User: The target is a phage tail protein from Bradyrhizobium.

Target sequence: MPVGEYVSPDGRLKFLVTCPDGDWTVGFDGFPWHTHGSILAELSGQDEISAVERFLADLIGNVSVIALTRISGELTSVWVTDDPQGALRDCRKYGQDDETVEFRLWNGTRVDI

Starting nanobody: EVQLVESGGGLVQPGRSLTLSCAASGFTASKVIMGWYRQAPGKQRELVAAILGGSTYYADSVKGRFTISRDNAKNSIYLQMNSLRPEDTALYYCALLSSRGFLDDYRGAHYWGQGTQVTVSS

A model of the two together, with the target as the first chain:
């Protein structure tokens, strides 16, 4: 059962895995991005629990790329991106004047785009 | 080339219904998360509804009034909007969502249509 709180090695990010009323829901504590076991299962072809476990393993195992958005230097959004180049392009095109995005792995390693 | 073409917007009275359509090309719509966002004047884009396979998601403000659906043969998604209210007035965008999850604003999608205007006059 992967329900729990997972803190990054540098202590800066907390990932939550919950299952309220049977609805597997995952995301970063304090930020709006989230997904569901049903979505992950449909995308991967796995059952919900296996899909959540694989997503978590990829995150904690430093496979997944984490995007971090700051506005005026304040961290406002954290999510897992499958297309960091696209995320950077979209920030430049649609973001606010003082908005930036950067990328890292779970262990804190910077991902350069 | 990914293209999303919305249609079906218009001017309607409160309490009436509209159906928006989005024709997708350059990818298979049934294998990705697709959705509808809207942008009211002076506000940021917000997620309205999303669909992947048999799973759907709705913003609280439209739940029970709006229904998202997909026609795989036409590679299209639809938004049935019932009981329309003046606060539903917005430019509605079809979108290909950018991650395996949801964000309420522009970060949630990489590809957008041109938008179709829905105006609900009080």
């Amino acid at each position: 059962m992967p329900v729990g709180e997972y803190v990054s090695p540098d202590g800066r990010l907390k990932f939550l895995v919950t299952c309220p009323d049977g609805d597997w829901t995952v995301g970063f504590d304090g930020f709006p991005w989230h997904t569901h076991g049903s979505i992950l299962a449909e995308l991967s072809g796995q059952d919900e629990i296996s899909a959540v476990e694989r997503f978590l393993a990829d995150l904690i195992g430093n496979v997944s790329v984490i995007a971090l958005t700051r506005i005026s230097g304040e961290l406002t959004s954290v999510w897992v991106t499958d297309d960091p180049q696209g995320a950077l392009r979209d920030c430049r095109k649609y973001g606010q004047d003082d908005e930036t995005v950067e990328f890292r792995l779970w262990n804190g390693t910077r991902v350069d785009i | 080339e990914v293209q999303l073409v919305e249609s079906g917007g218009g001017l309607v009275q409160p309490g009436r219904s509209l159906t928006l359509s989005c024709a997708a090309s350059g990818f298979t719509a049934s294998k990705v998360i697709m959705g509808w966002y809207r942008q009211a004047p002076g506000k940021q884009r917000e997620l309205v509804a999303a669909i992947l396979g048999g799973s759907t998601y709705y913003a609280d403000s439209v739940k029970g009034r709006f229904t998202i659906s997909r026609d795989n043969a036409k590679n299209s998604i639809y938004l049935q909007m019932n009981s329309l209210r003046p606060e539903d007035t917005a430019l509605y965008y079809c979108a290909l969502l950018s991650s395996r999850g949801f964000l309420d604003d522009y970060r949630g999608a990489h590809y957008w249509g041109q938008g179709t205007q829905v105006t609900v006059s009080s």

All structures and rankings here are computed predictions, not experimental measurements.

What does S99W do to the binder?

Reply: Binder S99 hydrogen-bonds to target W33. With tryptophan there, the variant ranks lower than the starting design. The new ring lies against target W79, T81 and A87, but the hydrogen bond disappears, as does the salt bridge from binder R107 to target E99. The added bulk probably fails to repay those polar losses.

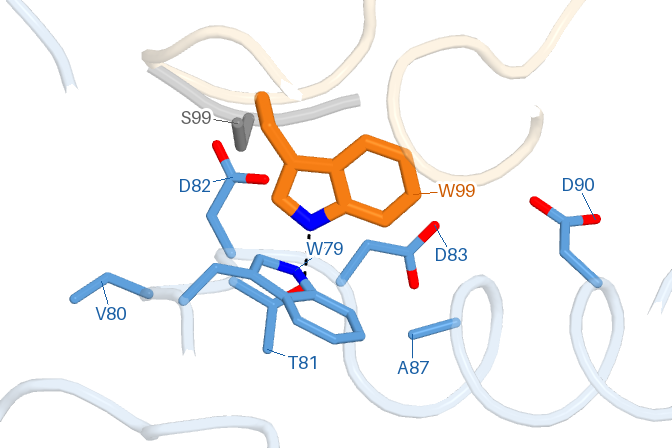
S99W is shown near target W79, T81 and A87, with the old side chain gray, the new one orange and target residues blue. Only one of the repeated predictions is pictured each time, with dashes for its possible hydrogen bonds; the discussion ignores those that don't recur across predictions.

User: What about F102S/H110D?

Reply: Binder F102 pairs its backbone with target H34 and touches H36 and I39, while binder H110 meets target D83 and G86 and hydrogen-bonds to D90. This variant ranks far lower than the start and has no reliably predicted pose. Losing a hydrophobic side chain or placing an acid near target aspartates could each be responsible.

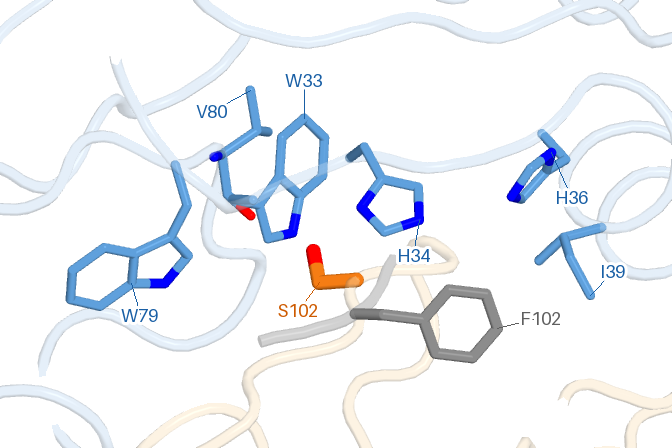
F102S is overlaid on the earlier design's pose, beside target H34, H36 and I39.

User: How does S55I/L103N fare?

Reply: Binder S55 only grazes target S38 and I39, and binder L103 rests on target P32, W33 and W79. The pair ranks higher and becomes the running best. I55 now sits against target S38, I39 and E42, while N103 keeps target W33 and hydrogen-bonds to S77. Binder R45 and D104 also pick up target Y94 and P32, respectively. Fuller coverage of the helix and the new hydrogen bond may both help, but their effects cannot be separated.

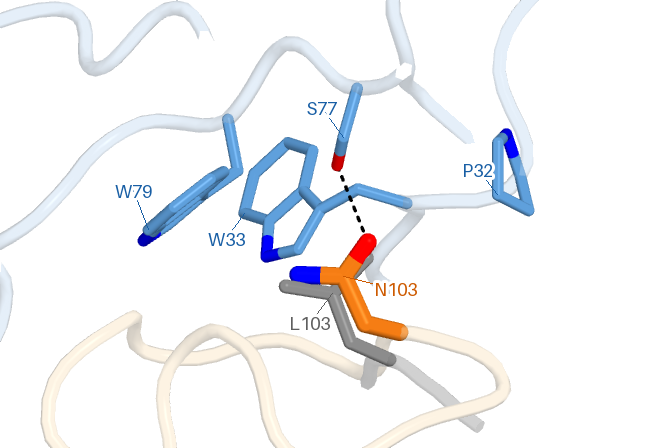
L103N is shown with target P32, W33, S77 and W79.

User: And I33W on that background?

Reply: Binder I33 leans on target I39. The mutation drops the design far below the running best. Tryptophan still touches that isoleucine, so the contacts do not explain the fall, though the ring may be too large for the site.

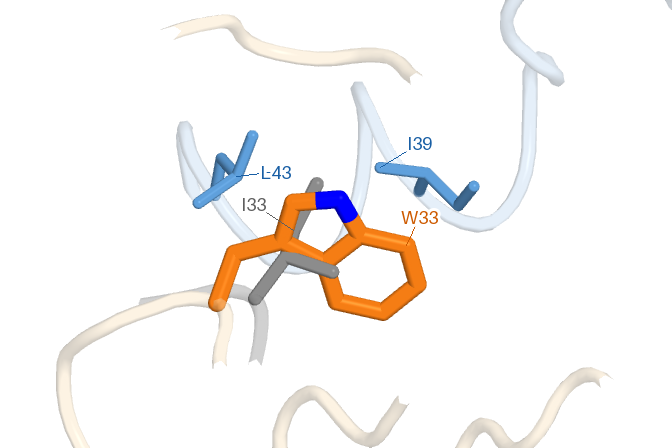
I33W appears beside target I39 and L43.

User: What happens with Y106I?

Reply: Binder Y106 nestles against target D90, C91, Y94 and G95 and hydrogen-bonds to E99. Isoleucine ranks lower. It makes no lasting contact with the target, and binder D104 loses target P32, despite gains elsewhere in the loop. A short branched side chain likely cannot replace the ring's reach and its hydroxyl.

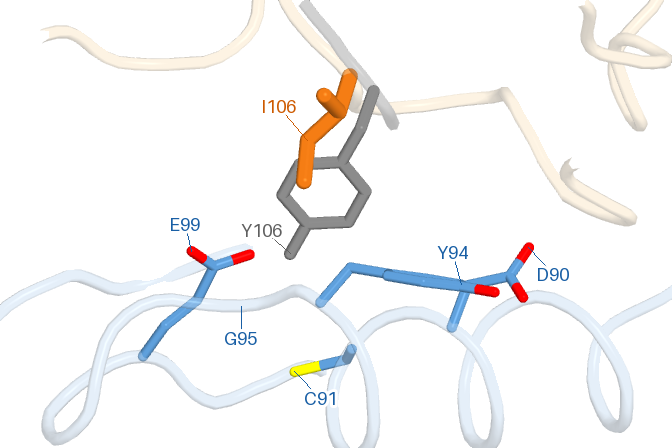
Y106I is shown among target D90, C91, Y94, G95 and E99.

User: How about N103H/R107Y?

Reply: Binder N103 touches target W33 and hydrogen-bonds to S77; binder R107 lies along target T69 and W79 and forms a salt bridge with E99. The result is a lower rank than the running best. H103 keeps its partners and adds target P32 and W79, while Y107 shifts to target I71 and T76. The missing salt bridge is a plausible cost, although neither mutation is tested alone.

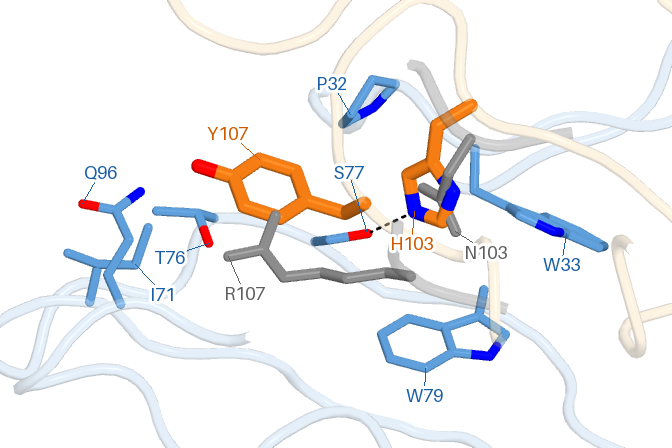
N103H/R107Y is shown with target P32, W33, I71, T76, S77 and W79.

User: What does L97D/F102I do?

Reply: Binder L97 has no stable target contact, and binder F102 pairs backbones with target H34 and touches I39. This variant ranks higher, so both mutations join S55I/L103N in the running best. D97 also lacks a steady partner. I102 preserves the earlier interactions and additionally presses against target H34, while binder I55 loses target E42. Isoleucine may fit this patch more snugly, but an indirect effect of D97 is also possible.

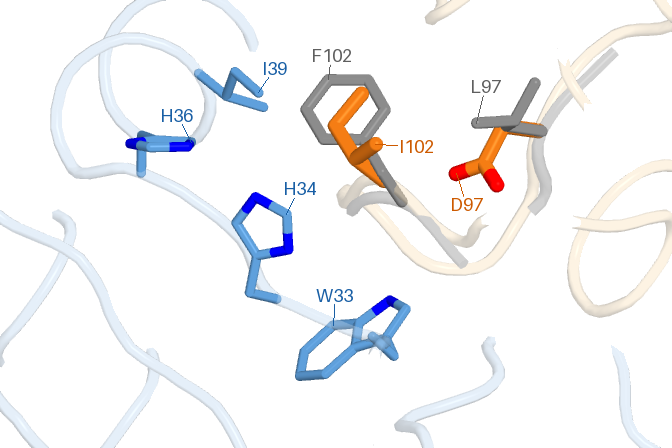
L97D/F102I is shown with target W33, H34, H36 and I39.

User: Where does S98M/R107N land?

Reply: Binder S98 makes a backbone-to-backbone hydrogen bond with target D82, and binder R107 engages target T69, W79 and E99. The pair ranks far lower than the new running best. M98 only brushes target D82, and N107 hydrogen-bonds to target S77 instead of reaching E99. Giving up both the backbone link and the charge pairing probably accounts for the drop.

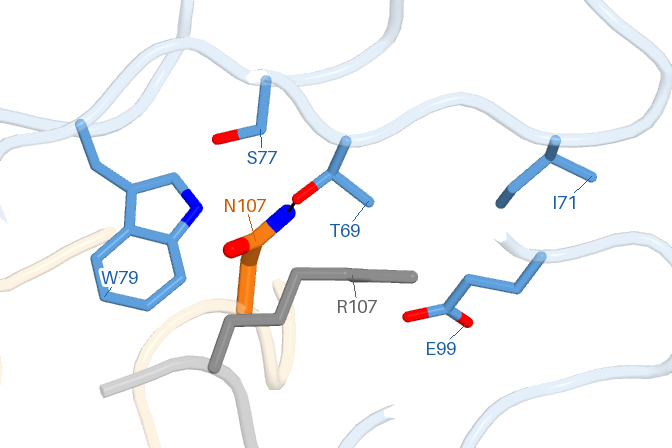
R107N is shown near target T69, S77, W79 and E99.

User: And V32K/D104L?

Reply: Binder V32 lightly touches target L43, and binder D104 rests against target P32. Together the mutations rank lower. K32 finds no consistent partner, L104 stays on target P32, and binder I33 gains target L43. These small shifts offer no clear explanation.

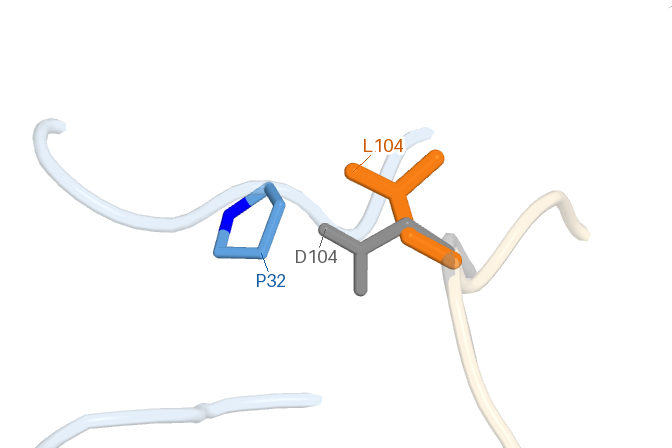
D104L appears next to target P32.

User: What comes of N103A?

Reply: In the running best, binder N103 contacts target W33. Alanine ranks far lower. It still touches that tryptophan, but binder Y106 loses target D90, C91 and Y94. This suggests that asparagine helps shape the CDR3 loop so that the tyrosine can settle into its site.

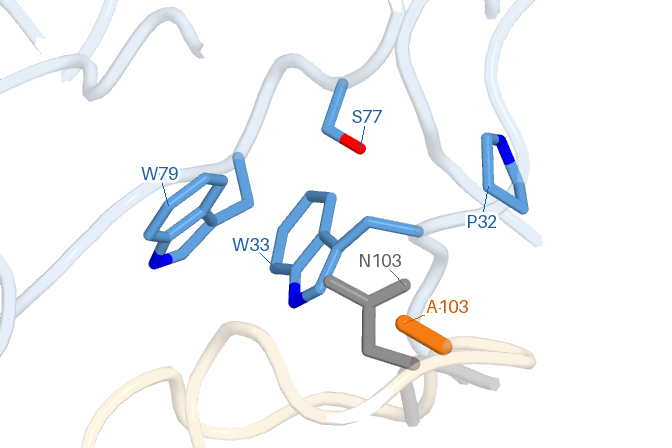
N103A is shown with target P32, W33, S77 and W79.

User: How does G108V compare?

Reply: Binder G108 just skims target W79. The variant falls far below the running best. Valine makes fuller contact with that ring, yet binder Y106 loses target D90 and C91, and binder D104 leaves target P32. Glycine may permit a loop conformation that a branched residue disturbs.

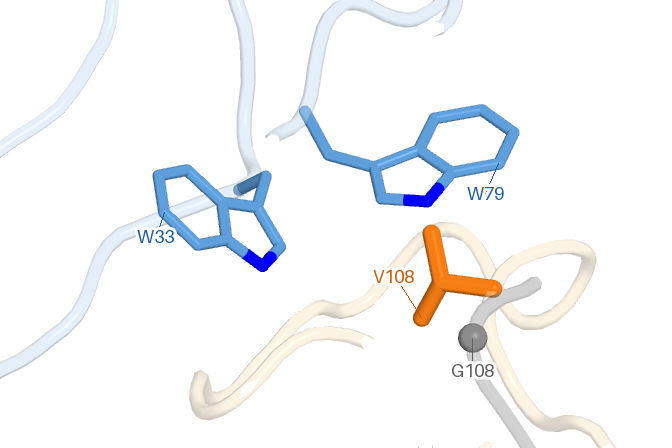
G108V is shown beside target W33 and W79.

User: What about S98K/Y106I?

Reply: Binder S98 bonds to the backbone of target D82, while binder Y106 fills the site around target Y94 and bonds to E99. This combination ranks far lower. K98 trades the backbone bond for a salt bridge with target D83, but also approaches the positive charge of target R89. I106 again has no steady contact. Y106I already ranks lower alone on an earlier background, and the lysine may add to that cost.

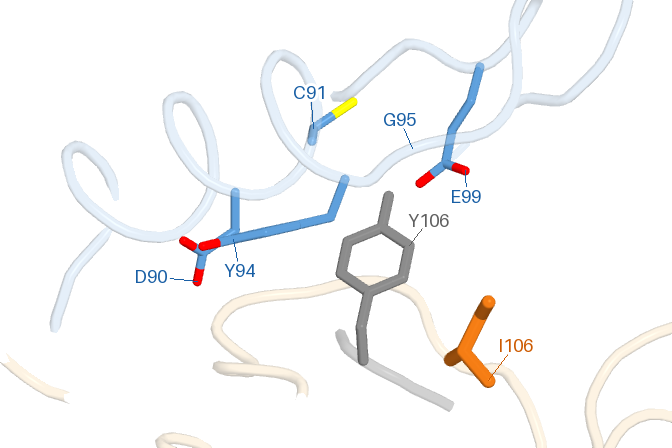
Y106I is drawn with target D90, C91, Y94, G95 and E99.

User: What is the effect of I102H/H110F?

Reply: Binder I102 contacts target H34 and I39; binder H110 touches target D83, G86 and A87 and hydrogen-bonds to D90. The ranking is far lower. H102 keeps the backbone pairing with target H34 and adds a hydrogen bond there, but loses I39. F110 scarcely reaches target D90. Lost hydrophobic contact at 102 is a plausible cause, though the phenylalanine could contribute.

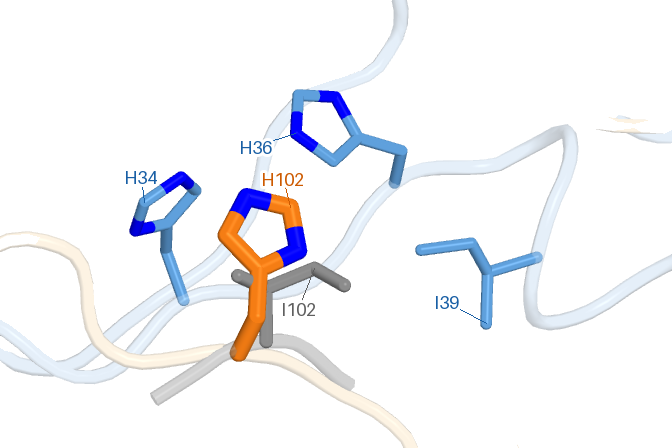
I102H is shown with target H34, H36 and I39.

User: And I102S?

Reply: Binder I102 lies against target H34 and I39, with its backbone bonded to H34. Serine ranks far lower, and the binder can no longer be placed with confidence. Since serine has the same backbone groups, the hydrophobic side chain is probably what holds this segment in position.

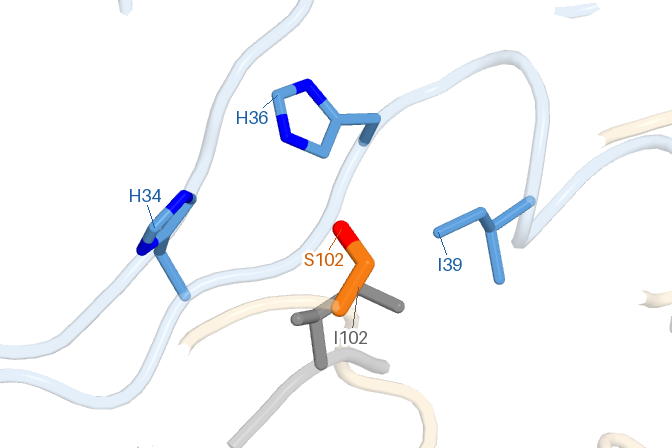
I102S is shown near target H34, H36 and I39.

User: How does R100M/Y106M do?

Reply: Binder R100 bonds through its backbone to target T35, lies against L43 and F55, and forms a salt bridge with D82. Binder Y106 occupies the site by target Y94 and E99. The double methionine variant ranks far lower. M100 retains everything except the salt bridge, M106 has no persistent contact, and binder S98 loses its backbone bond to target D82. Hydrophobic character alone seems insufficient for this pair of sites.

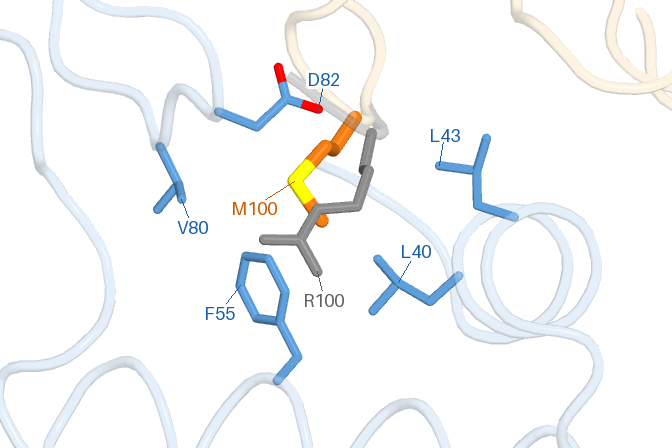
R100M is shown among target L43, F55 and D82.

User: What about R100H/Y106F?

Reply: Binder R100 spans target L43, F55 and D82, and binder Y106 contacts target D90, C91, Y94, G95 and E99. This pair also ranks far below the running best. H100 hydrogen-bonds to target D82 but loses the salt bridge and F55, while F106 keeps only target Y94. Arginine's length and charge, tyrosine's hydroxyl, or both likely matter.

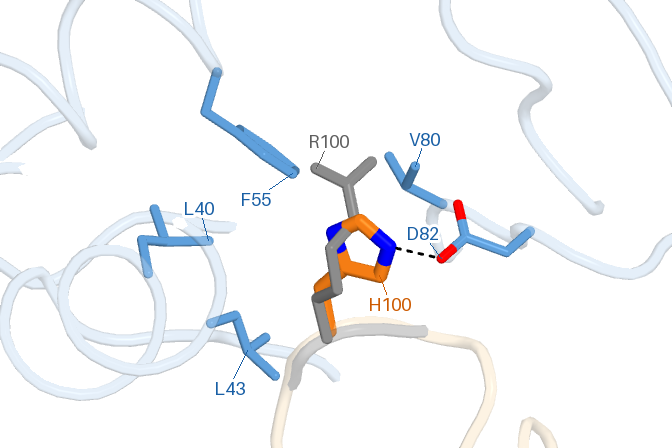
R100H appears with target L43, F55 and D82.

User: What happens with S99K/R107D?

Reply: Binder S99 touches and hydrogen-bonds to target W33, and binder R107 contacts target T69 and W79 while pairing with E99. These mutations send the rank far lower. K99 lies on target W33 and W79, with a backbone bond to W33. D107 turns to target P32 and S77, and binder Q44 and R45 lose target Q96 and Y94. Reversing the charge that faces target E99 is a likely contributor, as is extra bulk at binder position 99.

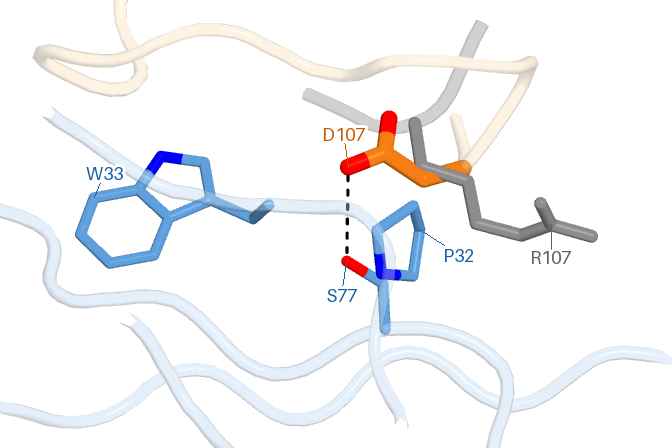
R107D is shown near target P32, W33 and S77, with the old binder overlaid on the new pose.

User: How does H110S fare?

Reply: Binder H110 sits against target D83, G86 and A87 and hydrogen-bonds to D90. Serine ranks higher and is carried into the running best. It only grazes target D83 and D90, so the contacts do not explain the gain. A small neutral residue may let its neighbours settle more comfortably.

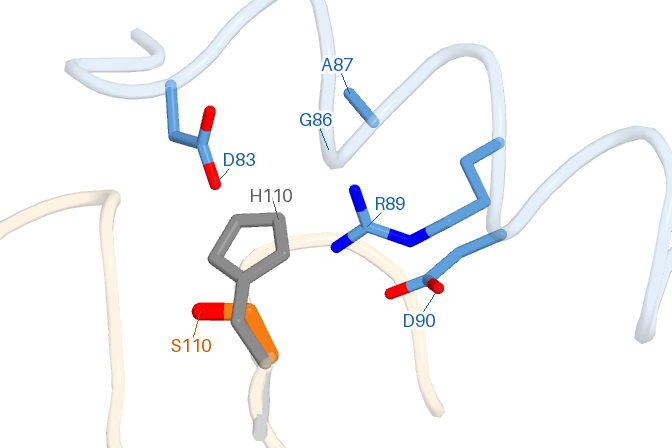
H110S is shown with target D83, G86, A87, R89 and D90.

User: Which design is best overall, and what does this target want from a binder?

Reply: The best design carries S55I/L97D/F102I/L103N/H110S. It ranks far higher than the start, and its interface is predicted with confidence.

Final sequence: EVQLVESGGGLVQPGRSLTLSCAASGFTASKVIMGWYRQAPGKQRELVAAILGGITYYADSVKGRFTISRDNAKNSIYLQMNSLRPEDTALYYCALDSSRGINDDYRGASYWGQGTQVTVSS

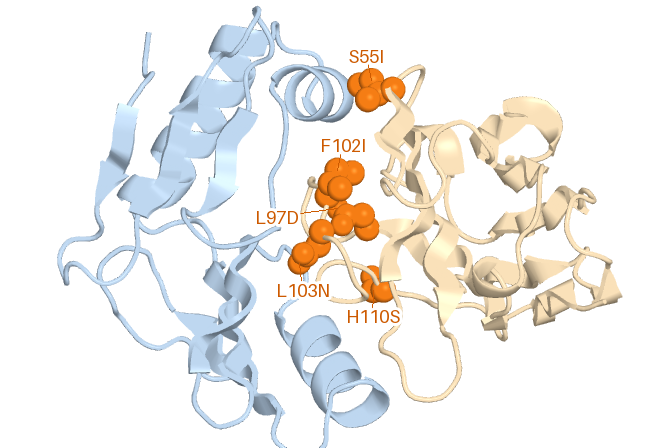
The whole complex shows the target in pale blue and the binder in pale orange, with side chains that differ from the start as orange spheres.

The predictions favor an interface carried mainly by CDR3, with backbone hydrogen bonds from binder positions 98, 100 and 102 to target D82, T35 and H34. Single mutations support a hydrophobic residue such as isoleucine at 102 against target I39, and tyrosine at 106 reaching target Y94 and E99. They also support serine at 99 and 110, asparagine at 103 and glycine at 108, some perhaps for loop shape. Arginines at 100 and 107 appear well suited to crossing hydrophobic surface and pairing with target D82 and E99, although that evidence comes from paired mutations.

Outside CDR3, the favored design covers the target helix around I39 with aliphatic side chains at binder positions 33, 52 and 55. Its framework residues Q44, R45 and W112 meet the target around D90, Y94 and Q96.

The predictions disfavor tryptophan at binder positions 33 and 99, serine at 102, alanine at 103, valine at 108, and replacing Y106 or either of those arginines. A new local contact tends not to raise the rank when the loop gives up established interactions in exchange.